How does the starting design sit on its target? The target is a bacterial 2,3-diphosphoglycerate-dependent phosphoglycerate mutase, possibly one domain of it, and the binder is a 68-residue minibinder.

Target sequence: MQLVLNGWHKNVQIFTDSRIRERDYGDLTGLNKDALARIDPKDFELWHRSYDTPPPNGESIKNVEVRVLDFLNEIIPTWEKDDIIFISTHGNSIRPMRRYFEHLSIPEMCSFEHAPGKIYSYNI
Starting binder: NDDDFDDGIKMYMLDFIEEKDVNSLIERFEELIRETPPKSFLGRALRKGLRALRERARELEEEERRRQ

A model of the two together, with the target as the first chain:
């Protein structure tokens, strides 16, 4: 869900967009990831934190980045001076957003640990 | 200085695993407000957002009542 305050005195806009949804884990959806890591640790490492290796029938981090950038490229031009934007999203969609605003490398984007409850703040 | 309104666009990104409606977002904003200095820019932004979310929640309840 995206919350746009449109400055301090404007009407609030609230909407959702599927491009910032959680990463699709495909056939591994709902499975115990700790168990998968123990059974085939090399295969788990290939897709879990690699940029372009998806789980079967799922999304790689690259796939998530493509749809997140498509979202950002559409909505950022609609933002006006003095707007305050709250974006609520999921950890694997946060990765390409941080890369976009902080200019992270692909390895930095894929490897950082998300701190629970952390708020990312940007002046644009 | 650092707590005053800055020029430009402010964006805050929240990790919110399951937000399904305005009420869930209200609860999250209330939690964040308790953890944020009230005079900081973020604290003031959260309070403005919370007021707007509550107003939106009331509008949705009124629309539902009028449909019945």
């Amino acid at each position: 869900m995206q919350l746009v305050l449109n400055g301090w005195h404007k009407n609030v806009q609230i909407f959702t967009d599927s491009r910032i949804r959680e990463r699709d884990y495909g056939d591994l959806t709902g499975l115990n990831k700790d168990a998968l890591a123990r059974i085939d640790p090399k295969d788990f490492e290939l897709w879990h934190r690699s940029y372009d290796t998806p789980p079967p029938n799922g999304e790689s981090i690259k796939n998530v980045e493509v749809r997140v950038l498509d979202f950002l490229n559409e909505i950022i031009p609609t933002w006006e001076k003095d707007d305050i934007i709250f974006i609520s999203t999921h950890g694997n969609s946060i990765r390409p957003m941080r890369r976009y605003f902080e200019h992270l490398s692909i390895p930095e984007m894929c490897s950082f640990e998300h701190a629970p409850g952390k708020i990312y703040s940007y002046n644009i | 200085n650092d707590d005053d309104f800055d020029d430009g666009i402010k964006m805050y990104m929240l990790d919110f695993i399951e937000e399904k409606d305005v009420n869930s977002l209200i609860e999250r904003f209330e939690e964040l407000i308790r953890e944020t200095p009230p005079k900081s820019f973020l604290g003031r932004a959260l309070r403005k957002g919370l007021r707007a979310l509550r107003e939106r929640a009331r509008e949705l309840e009124e629309e539902e009542r009028r449909r019945q």

The binder's only strand, roughly residues 9 to 15, lies between two target strands. Its backbone H-bonds with target I85 and I87 on one side and target Y120, Y122 and I124 on the other. Behind it, binder helices 2 and 3 lay apolar side chains such as F29, F41 and L46 on target residues including L3, I84 and F86. The structures and binding effects described here are all computed, not measured, and may be wrong. "The parent" is always the best design so far, beginning with this one.

What happens when the parent takes D7E, M11L, M13I and K48R together?

Prediction: the effect is positive, and this mutant becomes the parent. On the strand, L11 keeps M11's apolar contacts with target W79, I85, I87, F101 and I124 and adds Y122. I13 gives up target T89 but gains F101 and Y122. In helix 3, R48 trades an H-bond to the backbone of target W8 for contact with L5 and W8. Branched apolar side chains possibly suit this greasy surface better than flexible methionine, though the four mutations are not separated.

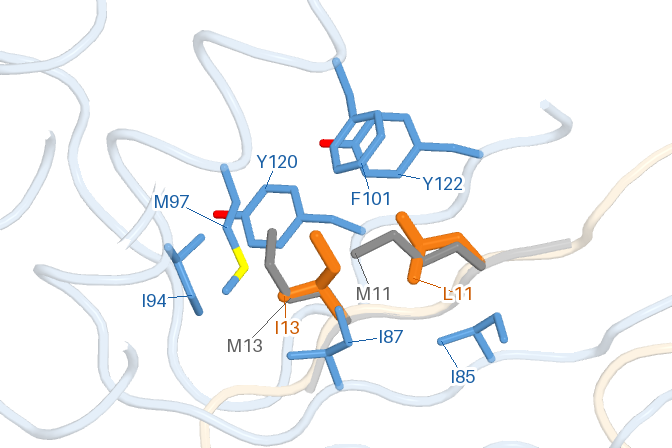
Mutations M11L and M13I, with old side chains in gray, new ones in orange, and target residues I85, I87, I94, M97, F101, Y120 and Y122 in blue. Here and below, any dashes link polar atoms that lie close in one sampled model; the text counts only contacts that most of the models share.

Does the parent gain from I9R, L14N and E19L?

Prediction: the effect is strongly negative, and the parent stays. I9 opens the strand against target W79, E80 and D83. R9 keeps W79 and E80, touches K81, and adds a side-chain H-bond to the backbone of I124. N14 gains an H-bond to target S88 but loses I119, while L19 loses the loop's contact with H90. One likely cost is placing arginine's positive charge beside target K81.

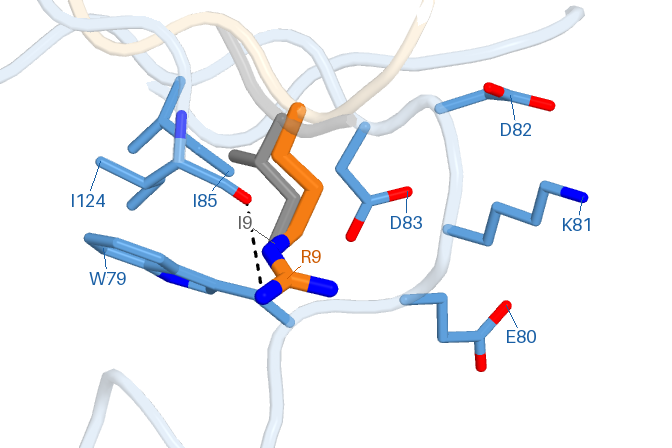
Mutation I9R beside target residues W79, E80, K81, D82, D83, I85 and I124.

What if Y12A and L14G shrink two strand side chains, with E27P added in helix 2?

Prediction: the effect is positive, and the mutant is the new parent. A12 keeps its backbone H-bonds with target I85 and I87 but touches only F86, where Y12 also reached I84, I119 and S121. G14 keeps its backbone pairing and drops S88 and I119. Position 27 touches nothing before or after. The binder shifts, and the backbones of D4 and E7 now H-bond to target N123. Fewer side-chain contacts do not explain a gain; perhaps the smaller residues allow the shift.

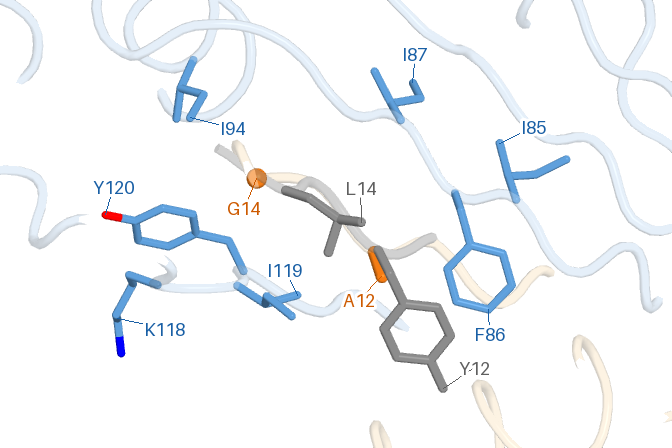
Mutations Y12A and L14G beside target residues I85, F86, I87, I94, K118, I119 and Y120.

Can the parent accept E7D, D15S and F29L?

Prediction: no, the effect is strongly negative, and the parent is kept. In the parent, the side chain of D15, at the strand's end, H-bonds to target H114 and to the backbone of G117, while F29 in helix 2 rests on L5 and F86. The mutant has no reliable modelled placement, so its new contacts cannot be read. Leucine may fill less of the space that phenylalanine's ring occupies, but the blame cannot be assigned.

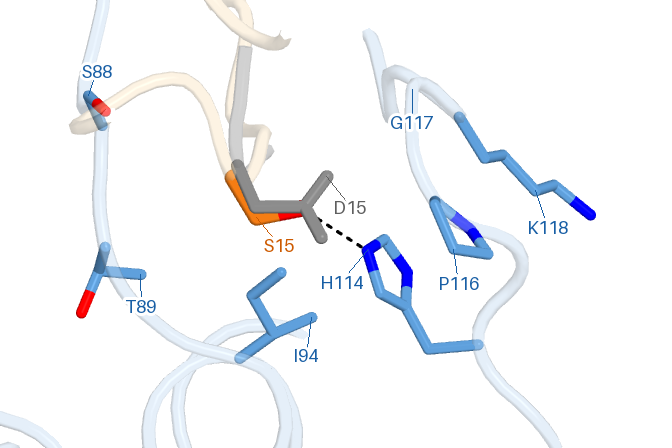
Mutation D15S beside target residues S88, T89, I94, H114, P116, G117 and K118.

How does the parent respond to D15N, F29I and F41Q?

Prediction: a strongly negative effect, so the parent remains. N15 loses the H-bonds to target H114 and G117 and rests on T89 instead. I29 keeps F86 but not L5. In helix 3, F41 lies against target S121, Y122 and N123, and Q41 touches none of them steadily. Polar glutamine is probably a poor stand-in for an aromatic ring here, although all three positions lose something.

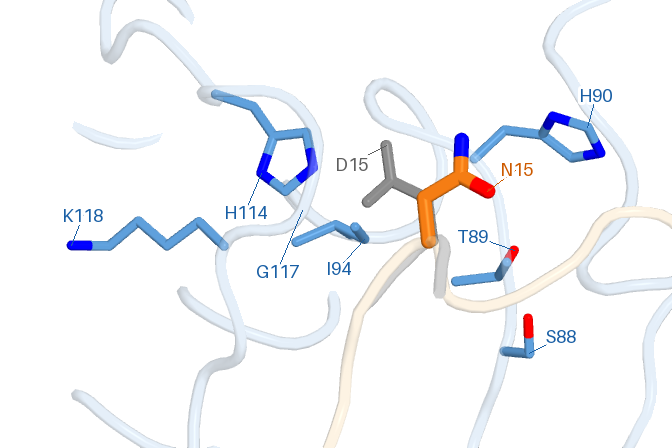
Mutation D15N beside target residues S88, T89, H90, I94, H114, G117 and K118.

Would larger or reshaped apolar side chains on the strand help, as in I9L, A12V and I13W?

Prediction: the effect is strongly negative, and the parent is unchanged. I9 lies on target W79, E80 and D83, A12 on F86, and I13 on M97, F101 and Y122. The model finds no trustworthy placement for the mutant. Tryptophan is much larger than isoleucine and may not fit at position 13, but the other two mutations could contribute.

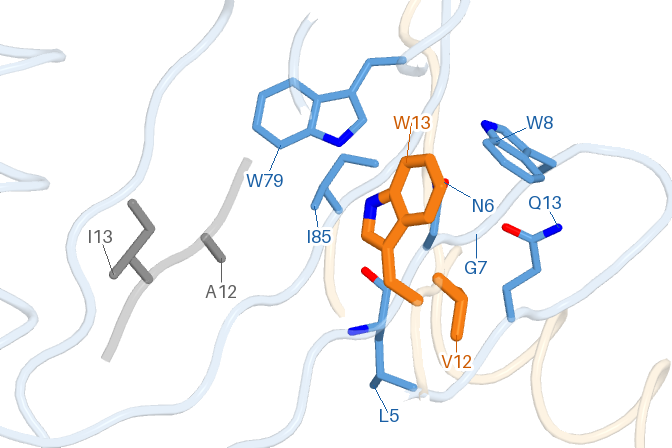
Mutations I13W and A12V, laid onto the earlier design's pose, beside target residues L5, N6, G7, W8, Q13, W79 and I85.

What becomes of the parent with L11Y, L25K, F41Y and A52V?

Prediction: strongly negative is the expected effect, and the parent holds. L11 sits mid-strand among target W79, I85, I87, F101, Y122 and I124. L25 in helix 2 covers L3 and I14, F41 meets S121, Y122 and N123, and A52 grazes V12. The mutant's position on the target is too uncertain to compare. Lysine's charge facing apolar L3 and I14 is one plausible cost.

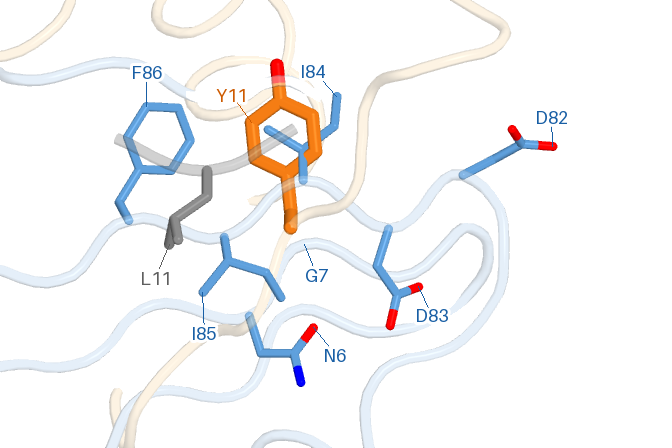
Mutation L11Y, laid onto the earlier design's pose, beside target residues N6, G7, D82, D83, I84, I85 and F86.

Can D4Y, K10E, F16L and L42K improve the parent?

Prediction: the effect is negative, and strongly so; the parent stays. K10 pairs through its backbone with target D83 and I85 and lies on I84. F16, in the loop after the strand, covers F86, S88 and I119, and L42 in helix 3 touches I119. No dependable placement emerges for the mutant. Glutamate at position 10 would put negative charge near target D83, a likely source of repulsion.

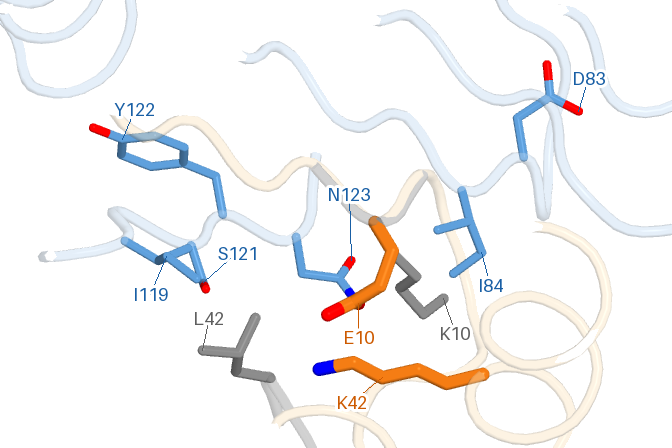
Mutations K10E and L42K beside target residues D83, I84, I119, S121, Y122 and N123.

What do F5N, G8H and F16Y do to the parent?

Prediction: they have a strongly negative effect, and the parent is retained. F5's faint contact with target N123 disappears, while H8 rests on N123 and I124. Y16 leaves F86, S88 and I119 for T89 and H90, and the backbone H-bonds from D4 and E7 to N123 are lost. Tyrosine's added polarity may suit the apolar site under F16 less well, but the mutations act together.

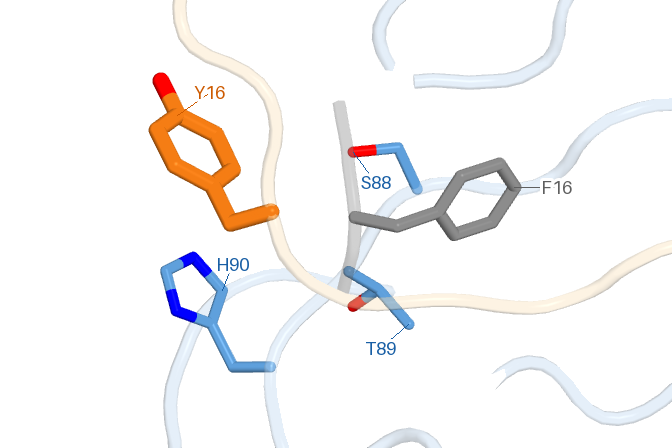
Mutation F16Y, with the old binder laid onto the new pose, beside target residues S88, T89 and H90.

Does the parent tolerate D6S, L11V and F41I?

Prediction: not well; the effect is negative, and the parent stays. V11 keeps target W79, I85, Y122 and I124 but loses I87 and F101. I41 loses F41's contacts with S121, Y122 and N123, and S6 loses a faint touch on D82. Valine is shorter than leucine, which probably explains its reduced reach, though not necessarily the whole result.

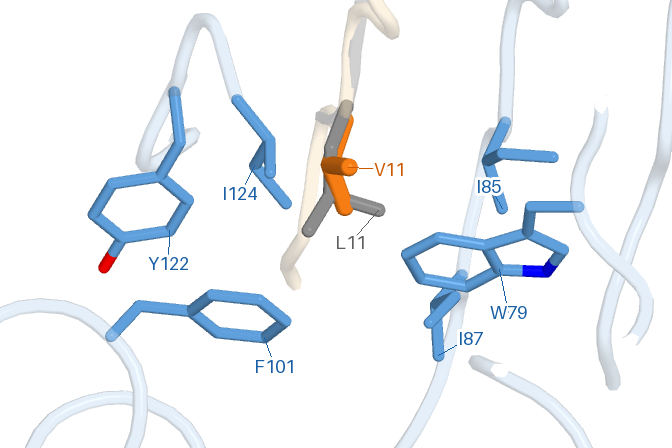
Mutation L11V beside target residues W79, I85, I87, F101, Y122 and I124.

What follows from E7S, F16Y, L46Q and A52E?

Prediction: a strongly negative effect, leaving the parent in place. Here Y16 keeps F16's contacts with target F86, S88 and I119 and adds I87. In helix 3, Q46 leaves F86 for V12 and I14, with a side-chain H-bond to the backbone of V12. S7 pairs with D82 rather than N123, and the binder shifts. Polar glutamine is probably less suited than leucine to covering F86.

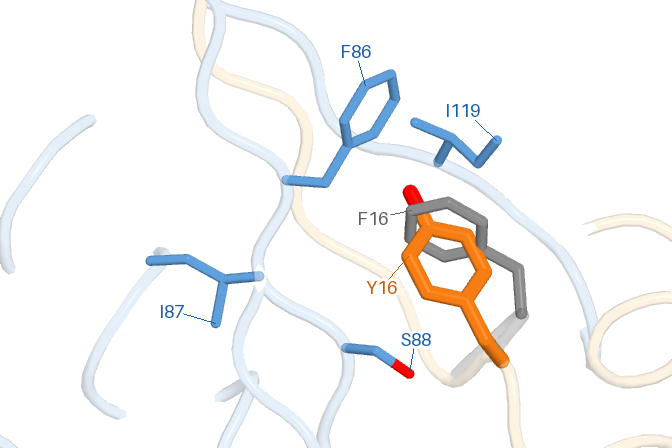
Mutation F16Y beside target residues F86, I87, S88 and I119.

Is there a benefit in F5N, E7Q, E18L and F29W?

Prediction: the effect is strongly negative, so the parent continues. L18, in the loop, gains target Q2, V4 and S88. W29 keeps F86 but loses L5, and the backbone H-bonds from D4 and E7 to N123 vanish. Tryptophan's bulk may fit poorly where phenylalanine does well, yet the separate contributions are unknown.

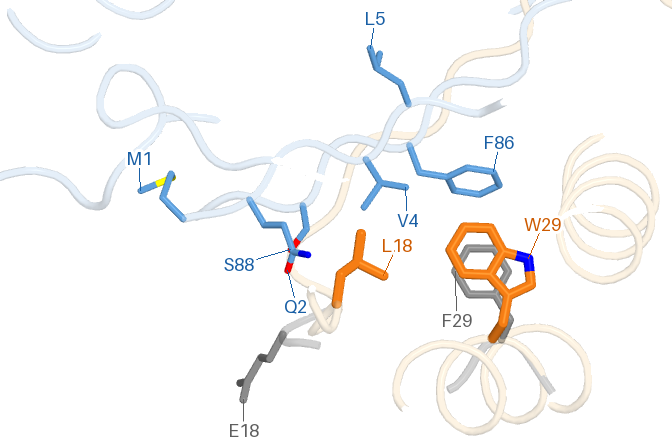
Mutations F29W and E18L beside target residues M1, Q2, V4, L5, F86 and S88.

What changes with L11I, I13V, A45S and R48L?

Prediction: the effect is close to neutral, and the parent is kept. I11 loses target I87 but holds W79, I85, F101, Y122 and I124. V13 swaps F101 and Y122 for I87 while keeping M97. In helix 3, S45 still grazes I84 and F86, and L48 still covers I84. The strand swaps are between similar apolar side chains, which may be why so little changes.

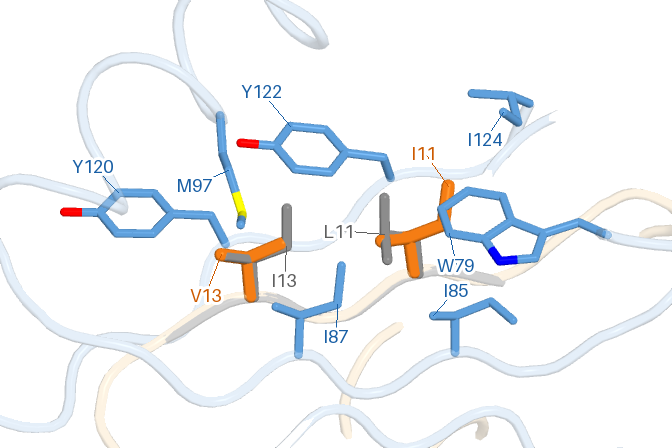
Mutations L11I and I13V beside target residues W79, I85, I87, M97, Y120, Y122 and I124.

How does the parent fare with I9S, A12H and F16R?

Prediction: badly, with a strongly negative effect; the parent stays. S9 loses target W79, E80 and D83 and its backbone pairing with I124. H12 gains an H-bond to S121. R16 leaves F86, S88 and I119 for P116 and G117. Arginine's charge is probably a poor match for apolar F86 and I119.

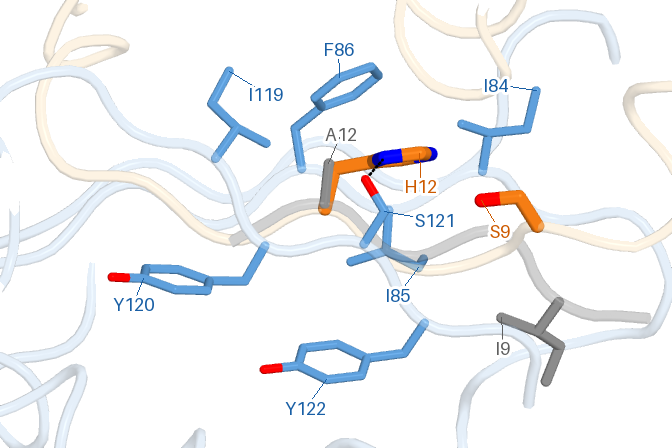
Mutations A12H and I9S beside target residues I84, I85, F86, I119, Y120, S121 and Y122.

Can E18L, K20Y and L46Y add useful contact to the parent?

Prediction: the effect is negative, and the parent remains. L18 only grazes target M1, Y20 in the loop touches M1 as well as T16, and Y46 still covers F86. D4 loses its backbone H-bond to N123, while G8 gains one to D82. These mostly preserved contacts do not explain the decline.

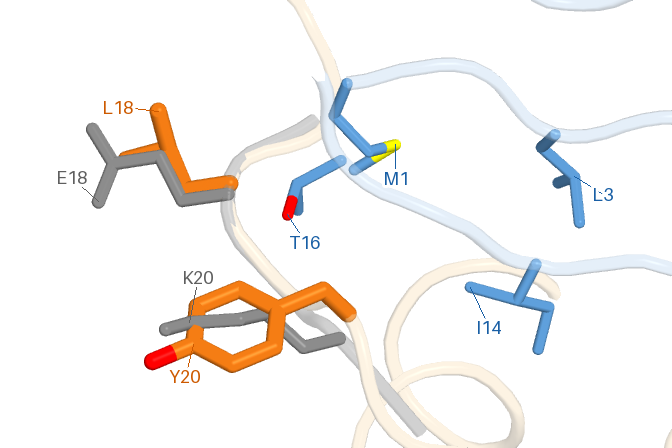
Mutations K20Y and E18L beside target residues M1, L3, I14 and T16.

What do D15Q, K20F and A45M do together?

Prediction: the effect is positive, and this mutant becomes the parent. Q15 gives up the H-bonds to target H114 and G117 and lies on T89 and H90. F20 replaces K20's contact with T16 by contacts with M1, I14 and S88. M45 rests firmly on I84 and F86, which A45 only grazed. Added apolar surface from F20 and M45 may help, but no mutant isolates any of the three.

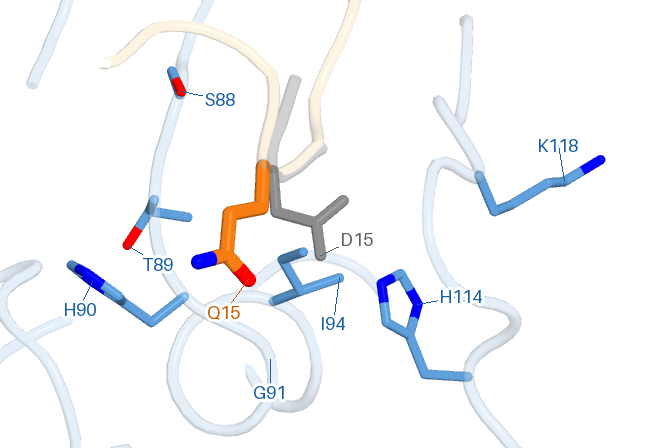
Mutation D15Q beside target residues S88, T89, H90, G91, I94, H114 and K118.

Which design is best overall? It is this last parent, whose predicted effect relative to the starting design is strongly positive. It combines D7E, M11L, Y12A, M13I, L14G, D15Q, K20F, E27P, A45M and K48R.

Final binder: NDDDFDEGIKLAIGQFIEEFDVNSLIPRFEELIRETPPKSFLGRMLRRGLRALRERARELEEEERRRQ

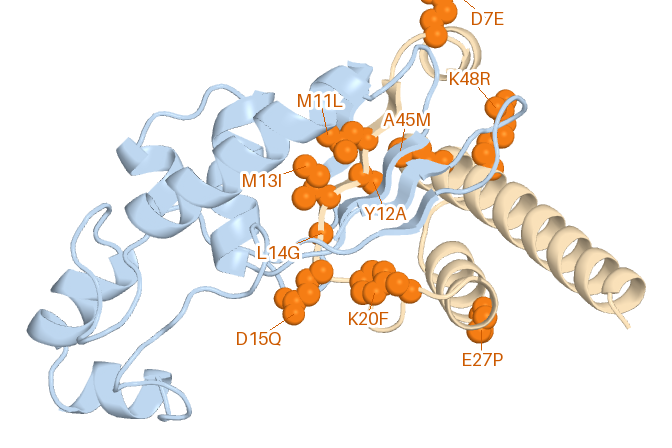
The whole final complex, with the target in pale blue, the binder in pale orange, and side chains that differ from the start as orange spheres.

What does this target want from a binder? The predictions favor a strand that pairs on both edges and carries medium-sized apolar side chains at 9, 11 and 13: isoleucine, leucine and isoleucine. Isoleucine at 11 and valine at 13 look tolerable, while tyrosine at 11 and tryptophan at 13 appear only in losing mutants. Between them, small A12 and G14 do well as a pair, alongside E27P. K10 fits an acidic patch, with a modelled salt bridge to target D82, and K10E belongs to a losing mutant.

Around the strand, the predictions favor phenylalanine at 16, 29 and 41 and leucine at 25, 42 and 46, over target residues such as L3, I14, F86 and I119. Every replacement tried there sits in a losing mutant. F20 and M45 appear in a winning one, and position 48 accepts arginine or leucine. Position 15 is less clear: glutamine is in a winning mutant, asparagine and serine in losing ones.

What is best avoided? Charged or polar side chains over the apolar patches, and oversized ones within the strand. New contacts alone are no guarantee of a gain. Since mutations always came in groups, each of these lessons is a leaning, not a proof.